Researcher: The target is a DUF4258 domain-containing protein from Alphaproteobacteria, possibly a single domain of it: MKPIVFAPQAPFKIAQRRLWSTWVERCVRQPDWIENDPTDPTVERRFAVIPEHDARVLRVAVRETEREFFVISAFFDRGARKRHAAKHL

The starting binder is a nanobody: EVQLLESGGGLVQAGDSLRLSCAASGRTLRIKLYGWFRQAPGKEREFVAAILWSVDIAYYADSVKGRFTISRDNAKNTVYLQMNSLKPEDTAIYYCAAAKSFSREYYSEESFYDYWGQGTQVTVSS

In silico complex, binder last:
Amino acid sequence: MKPIVFAPQAPFKIAQRRLWSTWVERCVRQPDWIENDPTDPTVERRFAVIPEHDARVLRVAVRETEREFFVISAFFDRGARKRHAAKHL
Amino acid sequence: EVQLLESGGGLVQAGDSLRLSCAASGRTLRIKLYGWFRQAPGKEREFVAAILWSVDIAYYADSVKGRFTISRDNAKNTVYLQMNSLKPEDTAIYYCAAAKSFSREYYSEESFYDYWGQGTQVTVSS
Repeated sequence: MKPIVFAPQAPFKIAQRRLWSTWVERCVRQPDWIENDPTDPTVERRFAVIPEHDARVLRVAVRETEREFFVISAFFDRGARKRHAAKHL
Repeated sequence: EVQLLESGGGLVQAGDSLRLSCAASGRTLRIKLYGWFRQAPGKEREFVAAILWSVDIAYYADSVKGRFTISRDNAKNTVYLQMNSLKPEDTAIYYCAAAKSFSREYYSEESFYDYWGQGTQVTVSS
């Protein structure tokens, strides 16, 4: 499996936001949907519904290379579900 | 900006195997999802299989599950569809498709895909 590596500030922010590392890993490895970042062509936004946390949508910004998944940020995105549904009507 | 070229189609007998290829060229770095669709005469185009490029996760229509395998070759920027135990009802034009996004909910909808190949004919005689 390709390793997951975190940007210097990401582990602190993830802990501060009380996110489980298993949620972040699930979102990176088995996303429910993926969008390209609108400003950085090397970055993706990966999304996963977290059933054990009220089905909230976790958003992870990640840069994938041949060698690793580089996690830049992670947080719950309150508008993500509606935006995703609206794009595909 | 992205071109998809299918190959490997042909005429085979029921029970035979066939492997389709889809070579992707152009600006492929932002492609997240590749799919195969097929259209039989007089029918709507239907989903066959899809592969999420970065994590090599595959999805299949129920009618082909266990018989067809989608795979990828990252170095050649090519997607394959291995079709085993072919049946006359698999006769169709097979299309490769690609999308700049991925959705577990919408991957089987043809409107989700941004780019399409011209198709390759597969004919399975009994």

Where do they meet?

Modeller: The site centres on the target's strand from Asp32 to Asn36, with nearby loops, neighbouring strands carrying Glu44, Arg46, Glu64 and Phe69, and helical residues including Arg29, His84, Lys87 and His88. Numbering is sequential along each chain, not an antibody scheme. All structures and binding outcomes here are predictions, with no measurements behind them. Each step is compared with the reference, the best design so far.

Researcher: How does K32T+S103I+F112N fare against the starting design?

Modeller: Far worse, by prediction. In the reference, Lys32 in CDR1 lies against target Ile34, hydrogen-bonds to Asn36 and forms a salt bridge with Glu44. In CDR3, Ser103 hydrogen-bonds to target His84 and Phe112 rests on His88. The variant has no reliable pose, and no single mutation can be blamed.

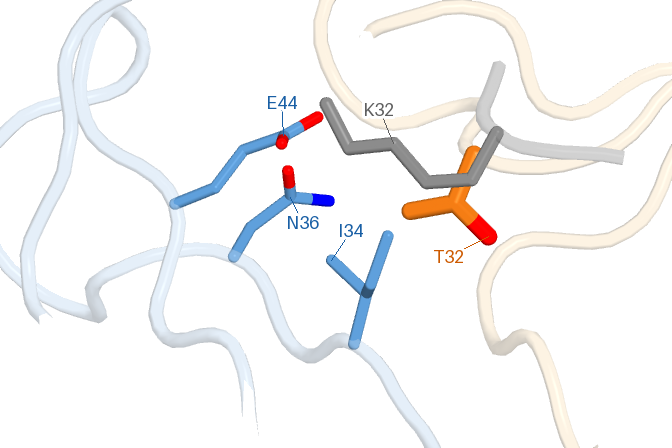
K32T beside target Ile34, Asn36 and Glu44, with the old side chain gray, the new one orange and target residues blue. The close-ups each come from a single predicted structure, whose polar contacts are dashed; the text follows the consensus of the predictions, so the two can differ.

Researcher: Does S103L gain or lose affinity?

Modeller: It loses a great deal of predicted affinity, and its placement becomes uncertain. Leucine cannot replace the serine's hydrogen bond to target His84 and needs more room. This position probably suits a small polar side chain.

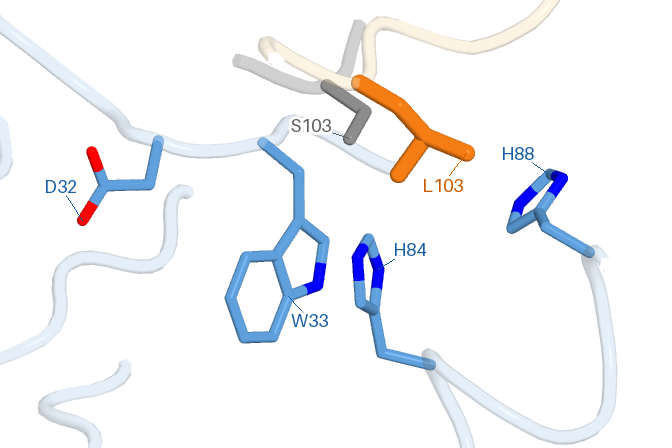
S103L with target Asp32, Trp33, His84 and His88.

Researcher: If R104E were the only difference, would binding remain the same?

Modeller: No, it is expected to fall sharply, with no dependable pose. Arg104 in CDR3 forms a salt bridge with target Asp32, pairs backbones with it, and hydrogen-bonds to the backbone of Gln30 and Pro31. Glutamate would probably be repelled by that aspartate.

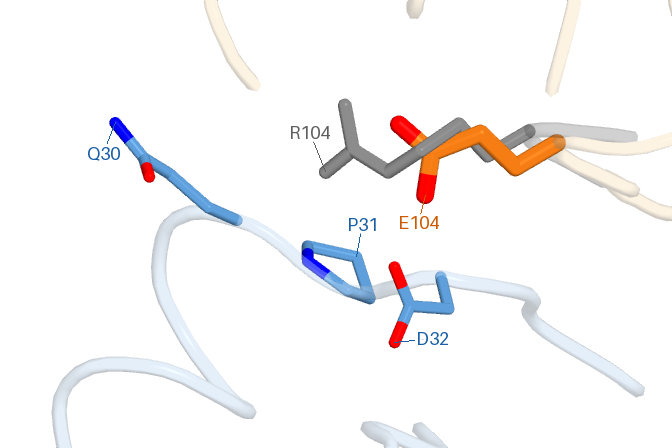
R104E, overlaid on the earlier pose, with target Gln30, Pro31 and Asp32.

Researcher: Would Y106R strengthen the grip?

Modeller: No, the modelled grip is far weaker. Tyr106 in CDR3 lies against target His84 and His88, while the variant has no trustworthy pose to inspect. A positive charge may be unwelcome here, near those histidines and target Lys87.

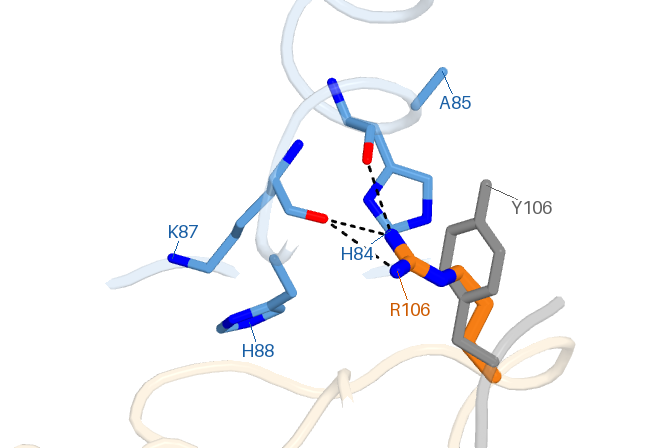
Y106R with target His84, Ala85, Lys87 and His88.

Researcher: Does R104S weaken or strengthen the association?

Modeller: It greatly weakens the predicted association, again leaving the pose unresolved. Serine is neutral, so repulsion alone cannot explain both results at this position. The arginine's salt bridge to target Asp32 and its reach to the neighbouring backbone probably matter in themselves.

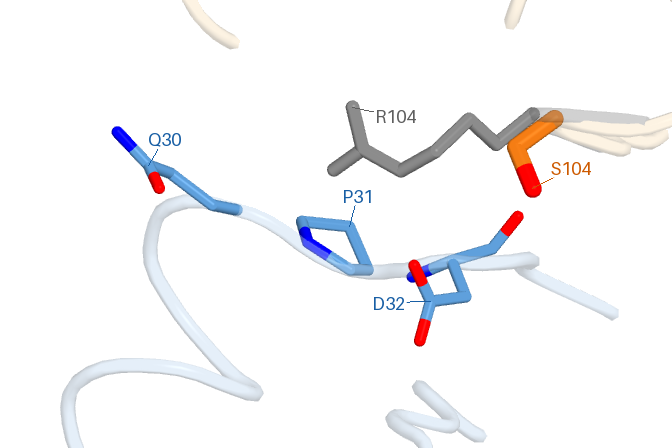
R104S, overlaid on the earlier pose, with target Gln30, Pro31 and Asp32.

Researcher: Does E109R damage binding?

Modeller: No, predicted binding improves greatly, and this becomes the reference. Glu109 in CDR3 has no lasting contact, whereas arginine hydrogen-bonds to the backbone of target His88, plausibly because it is longer and can donate where glutamate only accepts. Elsewhere, binder Ser54 gains a hydrogen bond to target Glu64, and binder Arg104 loses its bond to Pro31.

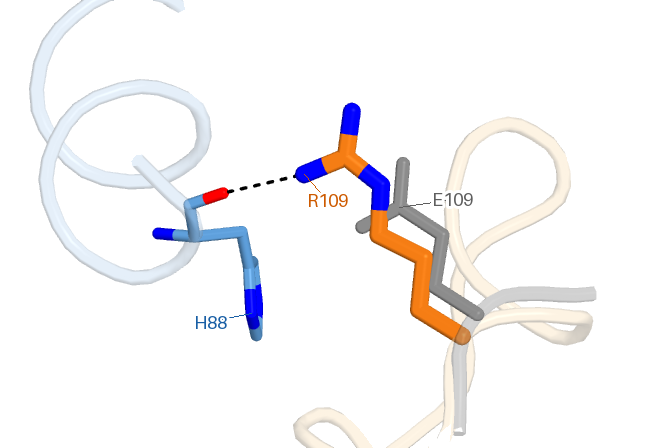
E109R with target His88.

Researcher: How does S101E fare?

Modeller: Better, in the prediction, so it is carried forward. Ser101 in CDR3 only grazes target Ile34. Glutamate forms a salt bridge with target Lys87 and a hydrogen bond to His88, which seem to outweigh lying against the like-charged Glu35. In CDR2, Leu52 and Ile57 also settle against target Pro31 and Gln30, respectively.

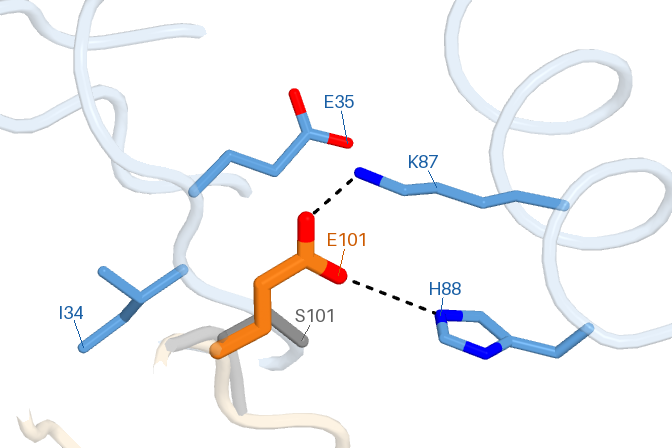
S101E with target Ile34, Glu35, Lys87 and His88.

Researcher: Does E105R gain or lose affinity?

Modeller: It loses heavily in computed affinity. Neither side chain at this CDR3 position keeps in touch with the target, so direct contacts don't explain it. Binder Leu52 and Ile57 lose their new packing, which may reflect a shift in the loops.

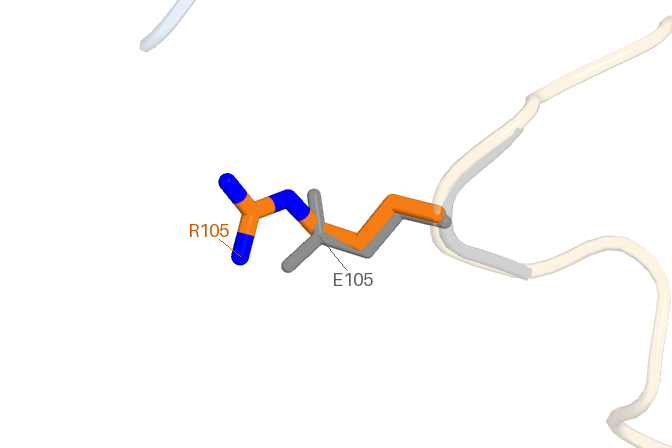
E105R, with no target residue close enough to be drawn.

Researcher: With K32R+L52I+V55L, would binding remain the same?

Modeller: No, it is predicted to increase, and all three enter the reference. Arg32 keeps the lysine's contacts and adds a hydrogen bond to the backbone of target Pro41. In CDR2, Val55 touches only target Arg29, while leucine also covers Pro31, Arg46 and Phe69. Ile52 gives up target Pro31 and just brushes Ile34, and Ile57 leaves Gln30. Binder Ser54 moves a hydrogen bond from target Glu64 to Glu44, while packing against Glu64. This step alone cannot divide the credit.

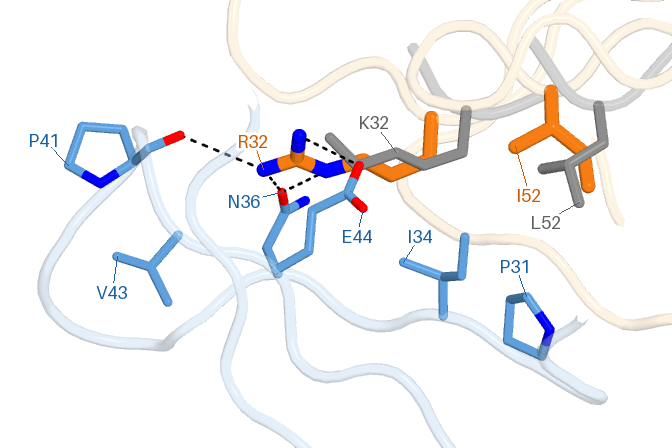
K32R and L52I with target Pro31, Ile34, Asn36, Pro41, Val43 and Glu44.

Researcher: Would R30S+L55R+F102V strengthen the grip?

Modeller: No, the predicted grip is much weaker, with no credible pose. Arg30 in CDR1 normally lies on target Asn36 and Pro41 and bonds to Asp37's backbone, while Phe102 in CDR3 covers target Asp32, Trp33 and Ile34. Both shrink, and Leu55 becomes positively charged beside two target arginines. Any of these could contribute.

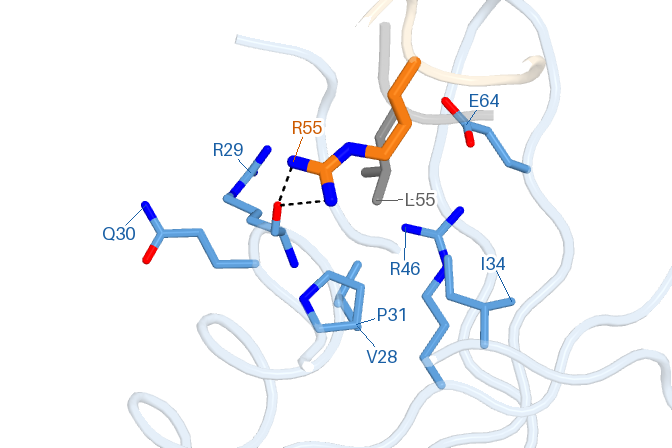
L55R with target Val28, Arg29, Gln30, Pro31, Ile34, Arg46 and Glu64.

Researcher: Does F102M weaken or strengthen the association?

Modeller: It weakens it greatly in the model. Methionine touches the same target residues and keeps the backbone pairing with Ile34. Yet binder Arg30, Arg32 and Ser54 each lose a hydrogen bond, although Tyr106 gains contact with target Ala85. The rigid ring may seat the binder in a way a flexible side chain cannot.

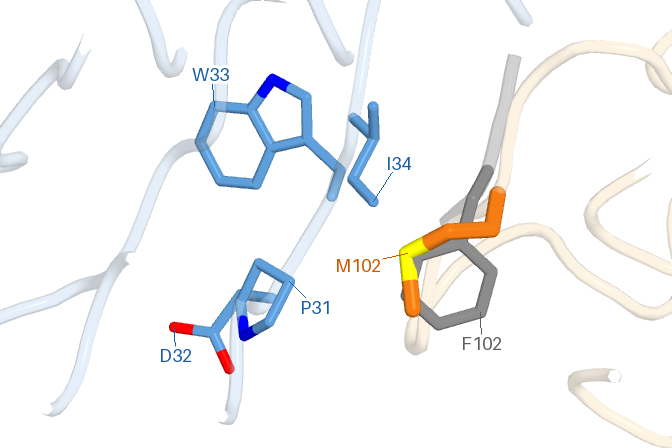
F102M with target Pro31, Asp32, Trp33 and Ile34.

Researcher: Does R30F damage binding?

Modeller: No, predicted binding is stable, and the reference stays. Phenylalanine keeps the packing on target Asn36 and Pro41 and the backbone bond to Asn36, losing only the bond to Asp37. Covering this surface seems to matter more than charge.

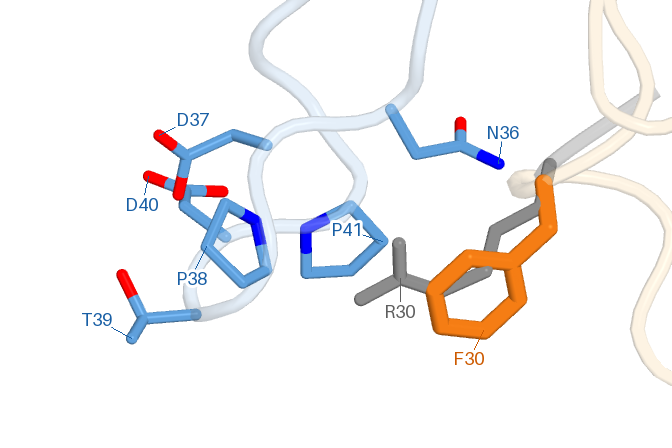
R30F with the target stretch from Asn36 to Pro41.

Researcher: How does L55I fare?

Modeller: About equally, by prediction, so leucine stays. Isoleucine still rests on target Pro31 and Arg46, though no longer on Arg29 or Phe69. A nonpolar side chain of the same size apparently suffices.

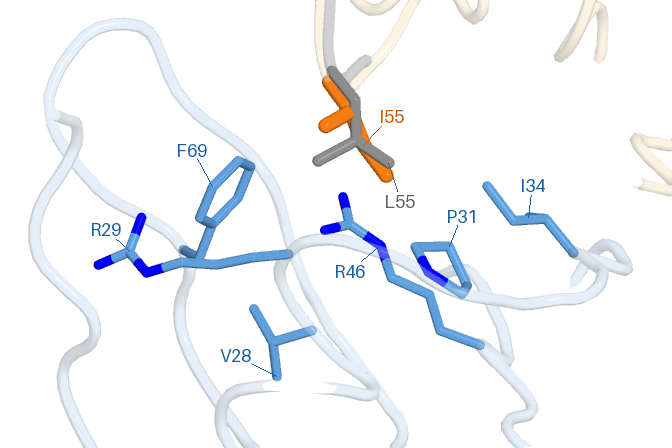
L55I with target Val28, Arg29, Pro31, Ile34, Arg46 and Phe69.

Researcher: Does R30N+R32Y+L55I gain or lose affinity?

Modeller: It loses much of its predicted affinity. Asn30 scarcely reaches target Asn36 and Pro41. Tyr32 still packs and bonds to target Asn36, but lacks the Glu44 salt bridge and the Pro41 bond. Ile55 keeps only target Pro31, binder Ser54 loses contacts with Glu44 and Glu64, and binder Lys100 loses its backbone bond to Asn36. Since L55I alone is tolerated, suspicion falls on the CDR1 mutations or the combination.

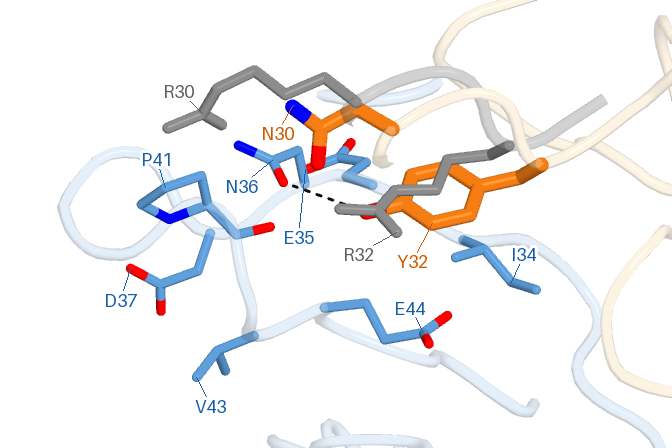
R32Y and R30N with target Ile34 to Asp37, Pro41, Val43 and Glu44.

Researcher: If Y106S were the only difference, would binding remain the same?

Modeller: Yes, roughly, as computed, and the reference is unchanged. Serine leaves target His84 and hardly meets His88, so the ring looks dispensable here. That suggests Y106R suffers from arginine's charge or shape, although it is modelled in an earlier design.

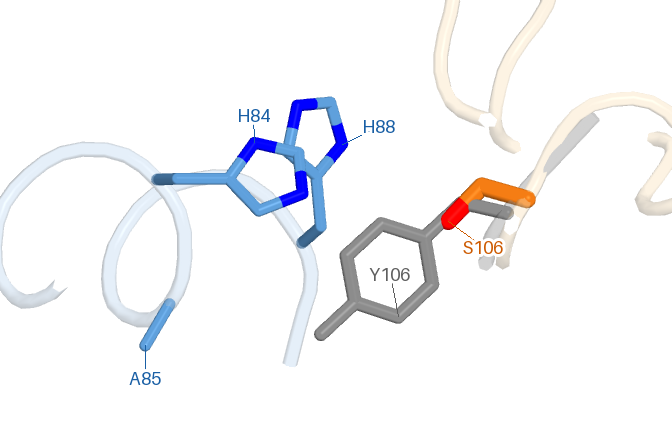
Y106S with target His84, Ala85 and His88.

Researcher: Would L55A strengthen the grip?

Modeller: No, the expected grip is far weaker. Alanine loses the packing on target Arg29, Pro31, Arg46 and Phe69 and only skims Glu64, while binder Ser54 stops packing against Glu64. A methyl group is probably too small to cover this patch.

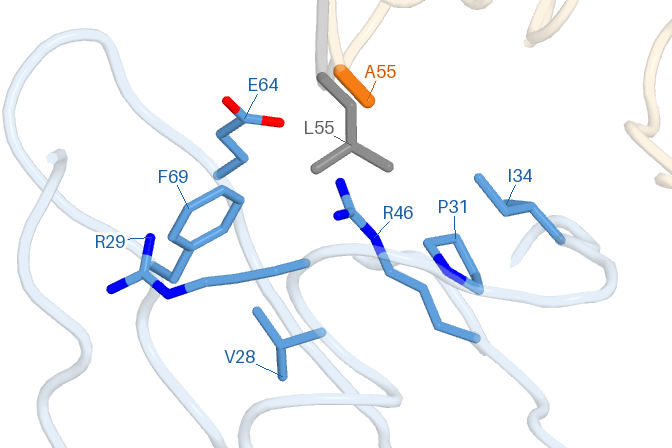
L55A with target Val28, Arg29, Pro31, Ile34, Arg46, Glu64 and Phe69.

Researcher: Does S54K weaken or strengthen the association?

Modeller: It weakens the predicted association substantially. Ser54 in CDR2 hydrogen-bonds to both target Glu44 and Arg46. Lysine loses both bonds and merely lies against Glu64, forming no salt bridge, and binder Leu55 slips off target Arg29. A compact hydroxyl, able to donate and accept, seems better suited to these mixed charges.

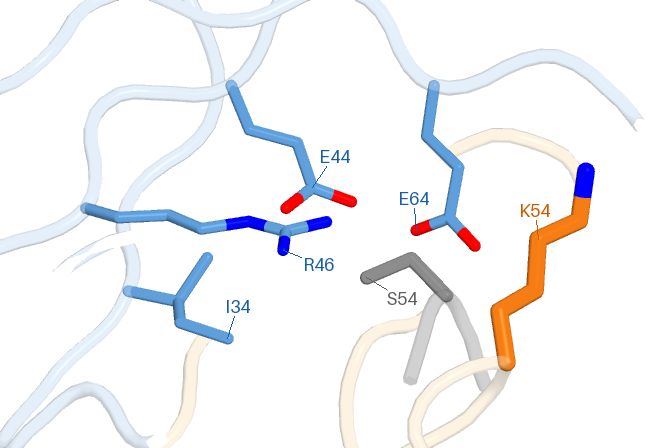
S54K with target Ile34, Glu44, Arg46 and Glu64.

Researcher: Does L55V+E101S+Y106E damage binding?

Modeller: Yes, predicted binding suffers, though less than in the large drops. Val55 keeps only target Phe69, Ser101 loses the Lys87 salt bridge and His88 hydrogen bond, and Glu106 touches His88 but not His84. Binder Arg32 gains a bond to the backbone of target Val43. Undoing S101E plausibly contributes, but the mutations are not separated here.

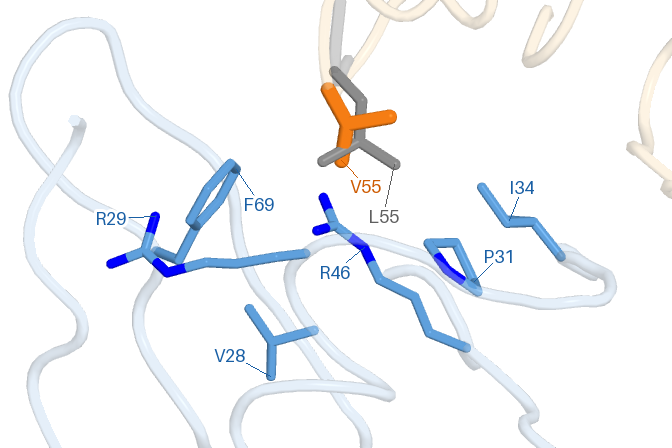
L55V with target Val28, Arg29, Pro31, Ile34, Arg46 and Phe69.

Researcher: Which design is best overall?

Modeller: The one carrying K32R+L52I+V55L+S101E+E109R, predicted to bind far better than the start, with a confidently modelled interface: EVQLLESGGGLVQAGDSLRLSCAASGRTLRIRLYGWFRQAPGKEREFVAAIIWSLDIAYYADSVKGRFTISRDNAKNTVYLQMNSLKPEDTAIYYCAAAKEFSREYYSRESFYDYWGQGTQVTVSS

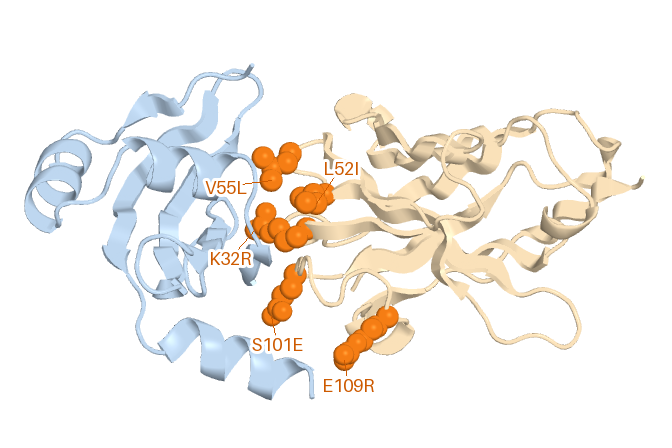
The final complex, with the target pale blue, the binder pale orange and side chains that differ from the start as orange spheres.

Researcher: What does this target want from a binder?

Modeller: The predictions favor a CDR3 paired with the target's Asp32 to Ile34 strand, with aromatic Phe102 covering it, positive Arg104 meeting Asp32, and small, polar Ser103 bonding to His84. Against the target's terminal helix, they favor Glu101 for Lys87 and His88, and Arg109 for His88's backbone.

In CDR2, they favor Ser54 bridging target Glu44 and Arg46, and a leucine-sized nonpolar residue at 55. In CDR1, the favored designs keep a positive residue at 32 facing target Glu44 and a large one at 30 over Asn36 and Pro41.

Binder position 106 tolerates serine, but the predictions disfavor arginine there and at 105. They also argue against methionine at 102, leucine at 103, lysine at 54, alanine at 55, and giving up the arginine at 104.